# Nanobody design against a phage HTH_XRE protein

The target was the HTH_XRE domain containing protein from an uncultured Caudovirales phage.

Target sequence: MSTINADKRRKALEKWLEDHGHSPYSAAKAAGFAPAAIYNFLSGTSDSLSSRVLEKLAAMANSSVDAILTGSQPHGVIAITSRVGGSGKMFPVDEDEKLTIARPPGVSANEEIAAAIVDGDGLHPIPSGWAVFYRVKPEPASALLGQMAVVRYSGGGERPVIRTIRRGGEPDTFSLQAFGGALIEDVEIVACHRVVAFSQPT

Starting nanobody, numbered sequentially like the target: EVQLQASGGGLVQAGGSLRLSCAASRSISTFARVGWYRQAPGKQRELVASIENVGTINYPDSVKGRFAISRDNAENTVYLQMNSLKPEDTAVYYCNTEDYAVRQFWGQGTQVTVSS

Predicted starting complex, target first:
Amino acid sequence: MSTINADKRRKALEKWLEDHGHSPYSAAKAAGFAPAAIYNFLSGTSDSLSSRVLEKLAAMANSSVDAILTGSQPHGVIAITSRVGGSGKMFPVDEDEKLTIARPPGVSANEEIAAAIVDGDGLHPIPSGWAVFYRVKPEPASALLGQMAVVRYSGGGERPVIRTIRRGGEPDTFSLQAFGGALIEDVEIVACHRVVAFSQPT
Amino acid sequence: EVQLQASGGGLVQAGGSLRLSCAASRSISTFARVGWYRQAPGKQRELVASIENVGTINYPDSVKGRFAISRDNAENTVYLQMNSLKPEDTAVYYCNTEDYAVRQFWGQGTQVTVSS
Repeated sequence: MSTINADKRRKALEKWLEDHGHSPYSAAKAAGFAPAAIYNFLSGTSDSLSSRVLEKLAAMANSSVDAILTGSQPHGVIAITSRVGGSGKMFPVDEDEKLTIARPPGVSANEEIAAAIVDGDGLHPIPSGWAVFYRVKPEPASALLGQMAVVRYSGGGERPVIRTIRRGGEPDTFSLQAFGGALIEDVEIVACHRVVAFSQPT
Repeated sequence: EVQLQASGGGLVQAGGSLRLSCAASRSISTFARVGWYRQAPGKQRELVASIENVGTINYPDSVKGRFAISRDNAENTVYLQMNSLKPEDTAVYYCNTEDYAVRQFWGQGTQVTVSS
């Protein structure tokens, strides 16, 4: 029982470290404990990590001891997987950079959200380097009138856009408004995802 | 979570061909876009081929006419057929998917080396 649980916890810790962009050494340094504690556990020299070490790791990453021990999705960190460029168009970021940002306060921990980073004037007046958070679960466009959303629309090309959704001039159509940009009029929305927060990285 | 397993790389002489495969842990029909990127040492990662769920295919000029992307939804696999290979095609090749929430998923790279 304990050896099987220890191996499961090792896999969970390895995943948790990877999700937070850390090596065992860098995590120990950042959390303020000796690296040997992680290395001895991961190598199998020790079958346990102390509660003190687990609490330090969780605090360092705005996460929980349960997330570390279960390998569940990090509670306090969101991966940045896209950037928002000119006219609100969204482009991928290189996964090798493993960019992350703290989960914004005020969004339920149970809600699955994604993050993009603003590049230049992509979402003026939101400054370059800020993050935009949006729901992974899509919502009907009619529920998002007046709201900013990540939008894919018929005829909109390869890249999704972040725009404010307005009612269209024809039934079941919508218009997409950017700050200072040209209005995209009377489109059929394929999918849209509510923007829920913006956050300055620190 | 999405896992991508790229394979089919190797050493080939100039003018030769290789076929890369990318197996996905989830149905590829659920992604908005699947594609291949490559990165040579000291260079930025660049798009090589992409196919959207709606069928649109994109290639940069450097590979157009020589490379062909395809997918097999039943096998959850994306392919890159590379013909008329040149030494300039030497790079690590990465499989990529993008879901409808614009989240990116990357596979481990597979090395392609084209000798003259």

Nothing here was measured; all structures and outcomes are computed predictions.

## The CDR loops against the target's strands

The first mutant was Val54Asn+Ala101Val. Val54, in CDR2, had no stable target contact, while Ala101, in CDR3, lay against target Val136 and made a backbone hydrogen bond to target Tyr134. Predicted binding versus the starting design was stronger.

In a shifted pose, Val101 touched target Tyr134, Val136 and His193, and binder Val102 gained target Ser82, Phe91 and Pro92. Asn54 stayed free. Fuller hydrophobic packing may have helped, but neither replacement was tested alone. Both were carried forward in the running best.

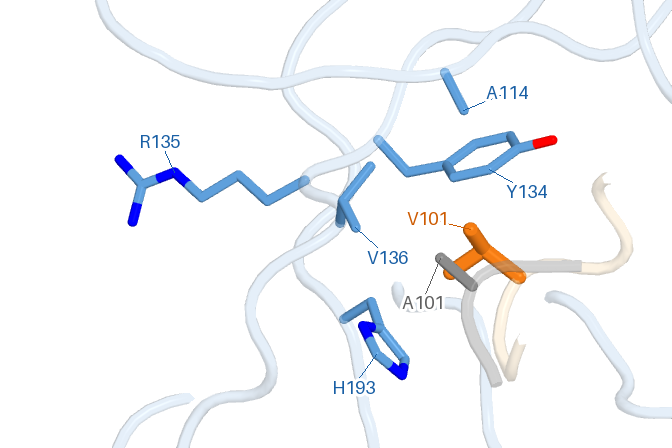
Ala101Val near target Tyr134, Val136 and His193, with the old side chain gray, the new one orange and target residues blue. Each close-up shows one of several predicted models, with close polar atoms joined by dashes; the description keeps to bonds found in a majority of the models.

Arg33Gly+Arg103Asn replaced two arginines. Arg33, in CDR1, formed a salt bridge with target Glu158, close to target Arg159. Arg103, in CDR3, paired with target Glu112 and rested on target Thr81, Ala114 and Val136. The mutant probably bound far less tightly than the running best. No reliable pose emerged, perhaps because both salt bridges were removed.

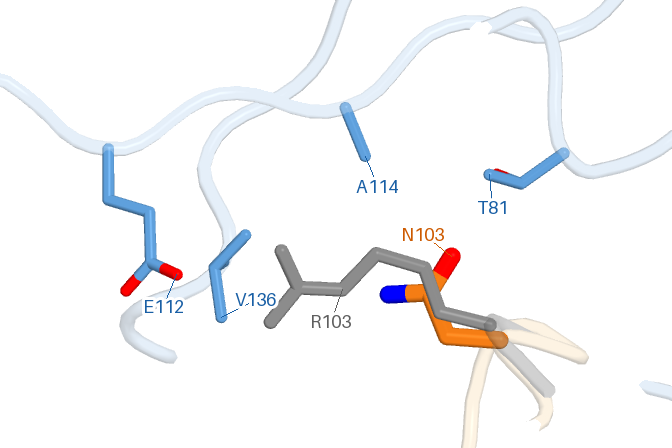
Arg103Asn, laid onto the earlier pose, with target Thr81, Glu112, Ala114 and Val136.

Tyr100Gly changed a CDR3 residue that leaned on target Arg152 and made a backbone hydrogen bond to it. The mutant showed greatly reduced predicted binding and could not be placed with confidence. Glycine presumably gave up the packing and loosened the loop.

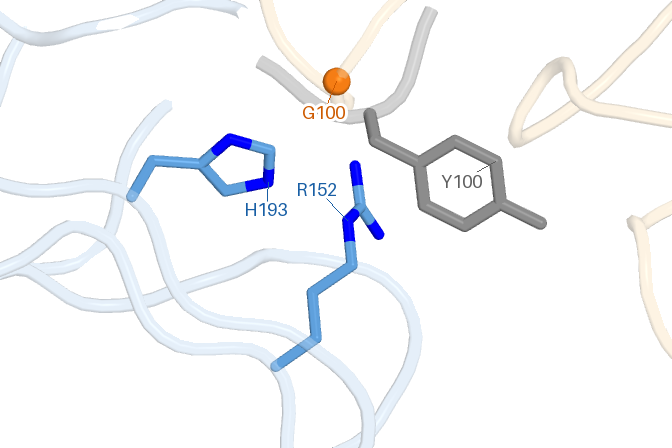
Tyr100Gly, laid onto the earlier pose, with target Arg152 and His193.

Glu98Gly+Arg103Leu altered Glu98, salt-bridged to target Arg152 and Arg159, along with Arg103, the partner of target Glu112. Carrying both, the binder was severely impaired in modelled binding. Its pose was uncertain; lost charge pairing was a plausible cause, though the two effects could not be separated.

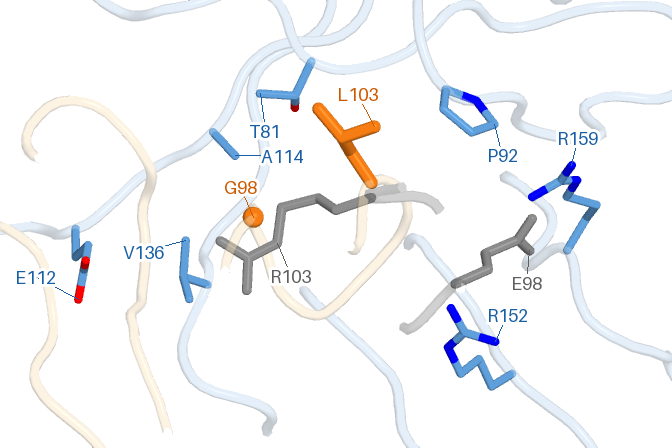
Glu98Gly+Arg103Leu with target Glu112, Arg152 and Arg159.

Arg103Trp changed only the arginine lying across target Thr81, Ala114 and Val136 and paired with target Glu112. Against the running best, predicted binding was far weaker. No dependable pose was found, suggesting that a bulky, neutral ring could not stand in for a long, charged chain.

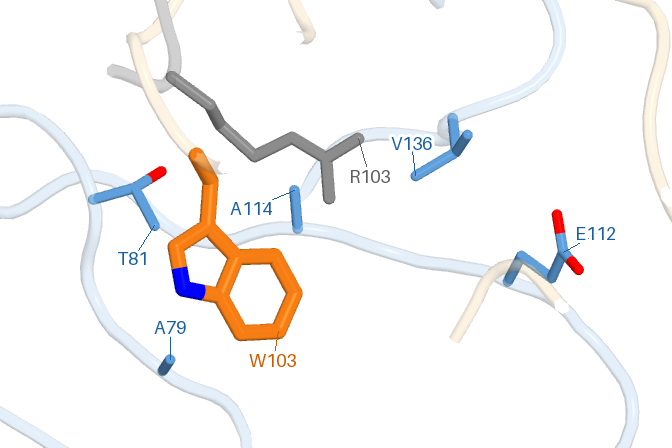
Arg103Trp with target Thr81, Glu112, Ala114 and Val136.

Val101Gly removed the side chain nestled among target Tyr134, Val136 and His193. This probably left the binder holding far less tightly. The complex had no clear arrangement. Unlike alanine or valine, glycine offered this patch no nonpolar side chain, which may explain the drop.

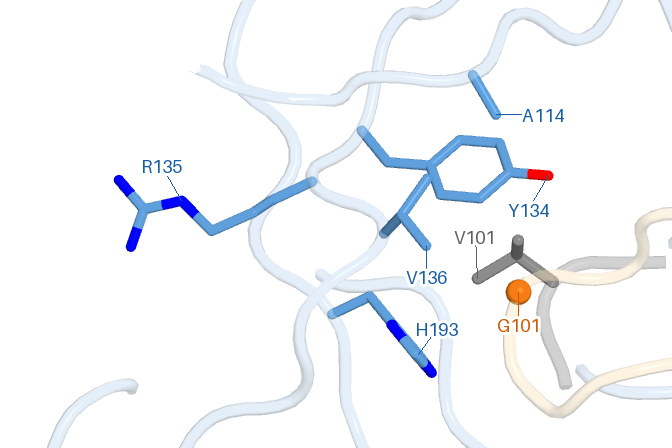
Val101Gly with target Tyr134, Val136 and His193.

Tyr100Phe took the hydroxyl off the ring beside target Arg152. The mutant showed essentially unchanged predicted binding and was not kept. Phe100 preserved both the packing and the backbone hydrogen bond, so the hydroxyl appeared dispensable. Elsewhere, binder Trp106 lost a hydrogen bond to target Glu95.

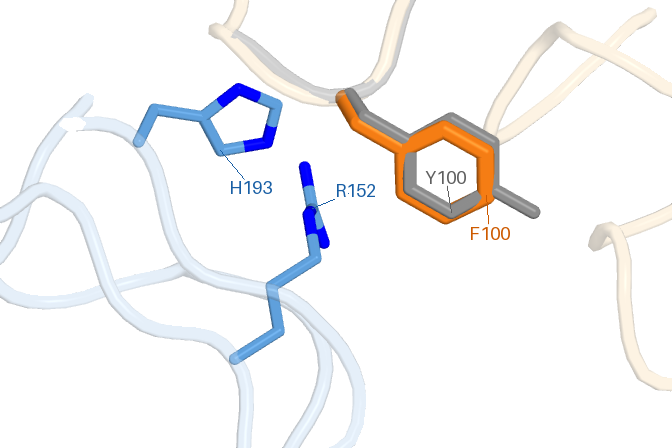
Tyr100Phe with target Arg152 and His193.

## CDR1 and CDR3 around target Arg152 and Val136

Ala32Glu put an acid where a CDR1 alanine only grazed target Arg152. With it, the binder was predicted to be greatly impaired relative to the running best. Glu32 formed a salt bridge with target Arg152, but binder Glu98 lost its own. The two acids may have competed for that arginine.

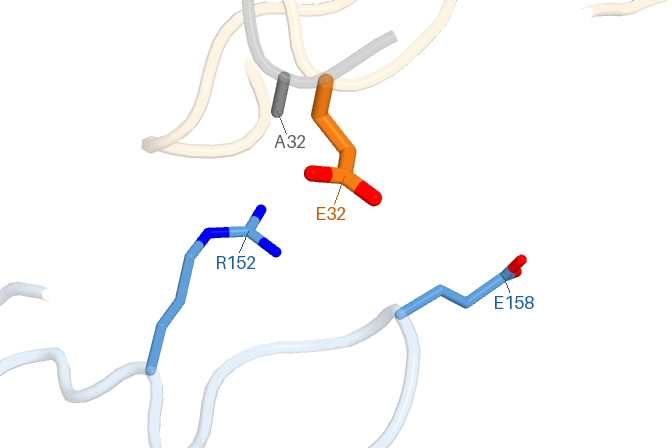
Ala32Glu with target Arg152 and Glu158.

Arg103Lys kept the positive charge of the residue that bridged to target Glu112 and covered target Thr81, Ala114 and Val136. Computed binding versus the running best was weaker. Lys103 made no lasting contact, the pose shifted, and binder Tyr100 left target Arg152. Arginine's reach and flat guanidinium group seemed to matter beyond charge alone.

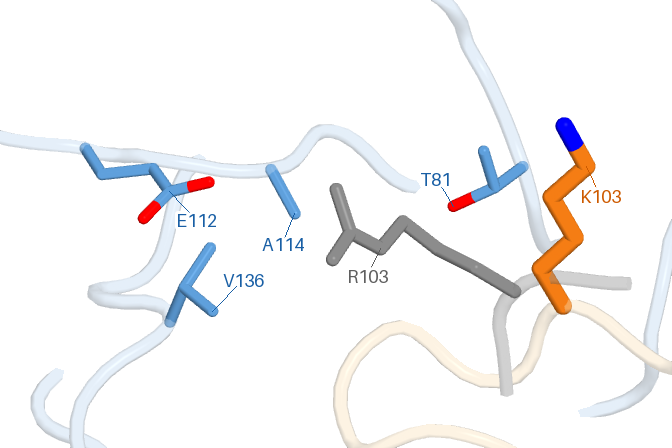
Arg103Lys with target Thr81, Glu112, Ala114 and Val136.

Ala32Gly removed the methyl group that brushed target Arg152. The binder was expected to hold much less tightly. Gly32 had no stable contact, and binder Trp106 lost its bond to target Glu95, while CDR3 gained backbone hydrogen bonds. These contacts did not explain so large a drop; a floppier CDR1 was one possibility.

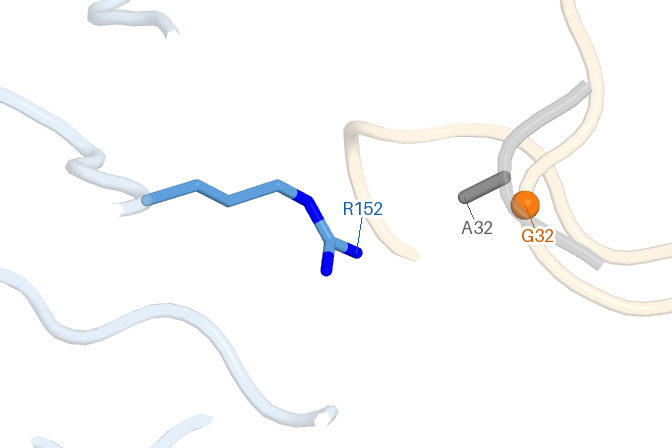
Ala32Gly with target Arg152.

Val102Leu lengthened a CDR3 side chain surrounded by target Ser82, Met90, Phe91, Pro92 and Pro160. The mutant showed sharply reduced modelled binding, with no trustworthy pose. The site probably fitted a compact, beta-branched valine too closely to admit leucine.

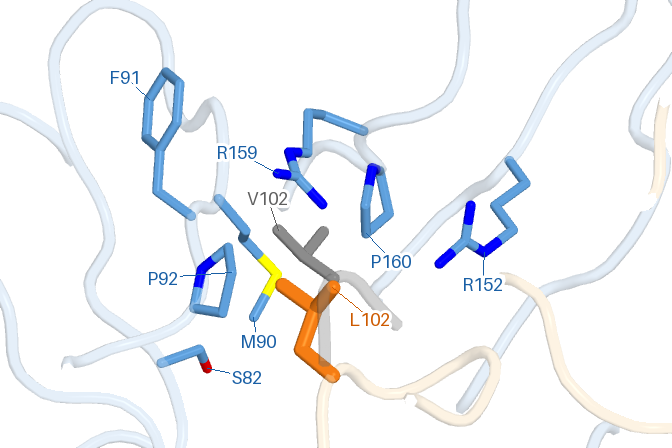
Val102Leu with target Ser82, Met90, Phe91, Pro92 and Pro160.

Val102Leu+Arg103Tyr changed both the valine beside target Met90 and the arginine paired with target Glu112. Carrying the pair, the binder was heavily impaired in predicted binding. Its placement was unresolved. Since Leu102 alone had fared similarly, this said little about tyrosine.

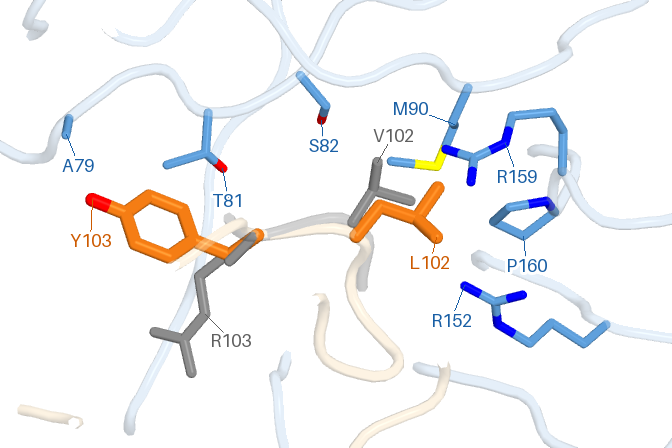
Val102Leu+Arg103Tyr, laid onto the earlier pose, with target Thr81, Ser82, Met90 and Pro160.

Arg33Asn+Val102Leu replaced the salt-bridge partner of target Glu158 together with that same valine. Versus the running best, predicted binding was far weaker. Again no convincing pose appeared, and the leucine could have accounted for that, leaving the effect of Asn33 unknown.

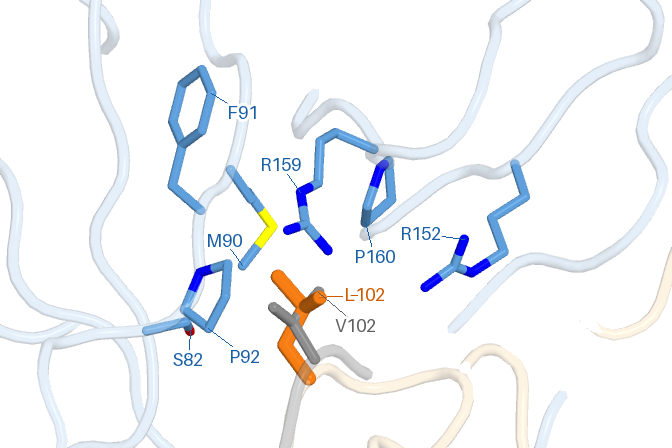
Val102Leu with target Met90, Phe91, Pro92 and Pro160.

Val34Leu+Val101Ala enlarged a CDR1 residue with no persistent target contact and trimmed the valine touching target Tyr134, Val136 and His193. The mutant probably bound about as tightly as the running best and was not adopted.

The pose shifted, with Leu34 still off the target. Ala101 touched target Val136 and recovered its backbone hydrogen bond to target Tyr134. New backbone bonds from binder Tyr100 and Gln104 may have offset lost packing, so valine was not clearly superior to alanine here.

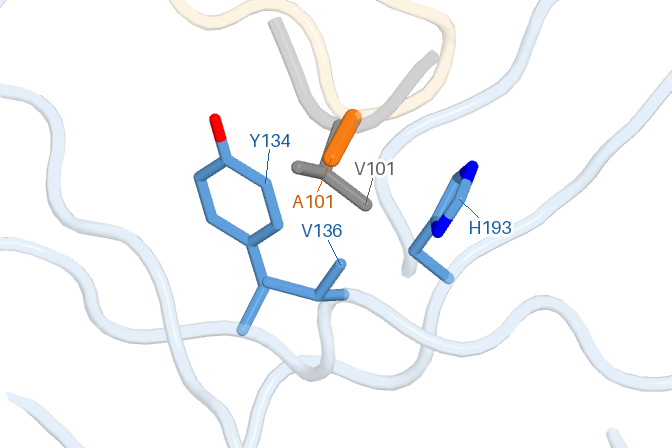
Val101Ala, with the old binder laid onto the new pose, beside target Tyr134, Val136 and His193.

Tyr100Leu exchanged the ring resting on target Arg152 for an aliphatic chain. The mutant showed about the same computed binding, and tyrosine stayed. Leu100 retained the packing and backbone hydrogen bond, suggesting that the position needed a side chain but not an aromatic one.

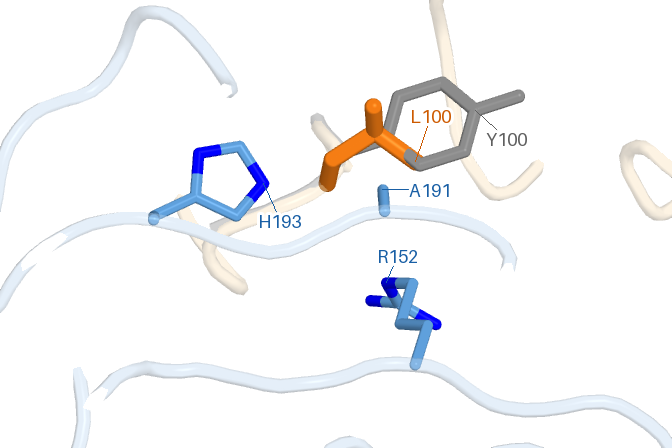
Tyr100Leu with target Arg152, Ala191 and His193.

## CDR2 and CDR3 near target Glu158 and His193

Glu52Phe replaced a CDR2 acid that sat close to the likewise negative target Glu158. Carrying it, the binder was improved in predicted binding and became the running best.

Phe52 lay against target Arg152 and Val190 in a shifted pose. Binder Leu47 touched target Glu158, binder Ser50 hydrogen-bonded to it, and binder Asn54 reached target Val190. Meanwhile, binder Tyr100 left target Arg152, and binder Val101 left target Tyr134. Relief of charge repulsion and the new ring's packing probably outweighed those losses.

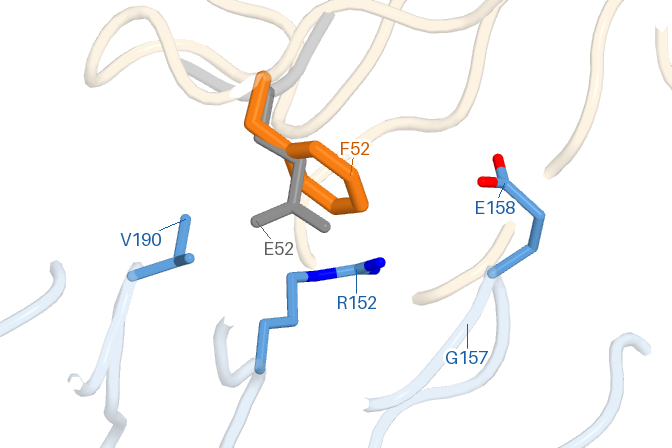
Glu52Phe, with the old binder laid onto the new pose, beside target Arg152, Glu158 and Val190.

Tyr100Asn changed a tyrosine that now rested only on target His193. Against the running best, predicted binding was stronger, and the replacement was kept. Asn100 still touched target His193 and added a hydrogen bond to the backbone of target Val136. In this pose, a short amide seemed well placed to reach the target's main chain.

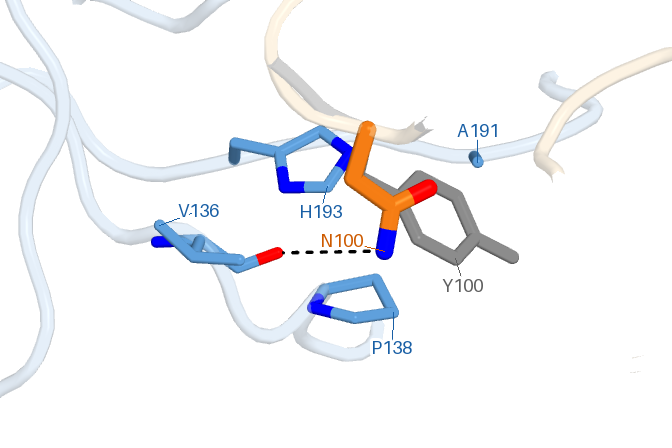
Tyr100Asn with target Val136, Pro138, Ala191 and His193.

## The whole interface

The overall best design carried Glu52Phe+Val54Asn+Tyr100Asn+Ala101Val. It was predicted to bind far better than the start, with a confidently modelled interface.

Final sequence: EVQLQASGGGLVQAGGSLRLSCAASRSISTFARVGWYRQAPGKQRELVASIFNNGTINYPDSVKGRFAISRDNAENTVYLQMNSLKPEDTAVYYCNTEDNVVRQFWGQGTQVTVSS

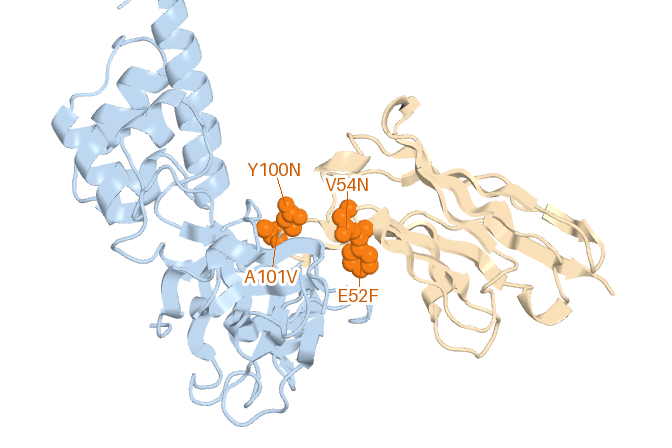
The final complex, with the target pale blue, the binder pale orange and side chains that differ from the start as orange spheres.

The predictions favored compact nonpolar side chains in CDR3: valine or alanine at 101 against target Val136, and valine at 102 against target Ser82, Met90, Phe91 and Pro92. Position 100 accepted tyrosine, phenylalanine or leucine, and did better with asparagine once Phe52 was present. Arginine was preferred at 103, although it finally touched only target Thr81 and was not retested in that pose.

At the target's charged patch, the favored design kept binder Glu98 paired with target Arg152 and Arg159, and binder Arg33 with target Glu158, though neither was replaced alone. It offered target Glu158 hydrogen bonds from binder Ser50 and Asn58, and set an aromatic ring at 52 against target Arg152 and Val190.

The predictions argued against glycine at binder positions 32, 100 and 101, glutamate at 32 or 52, leucine at 102, and lysine or tryptophan at 103.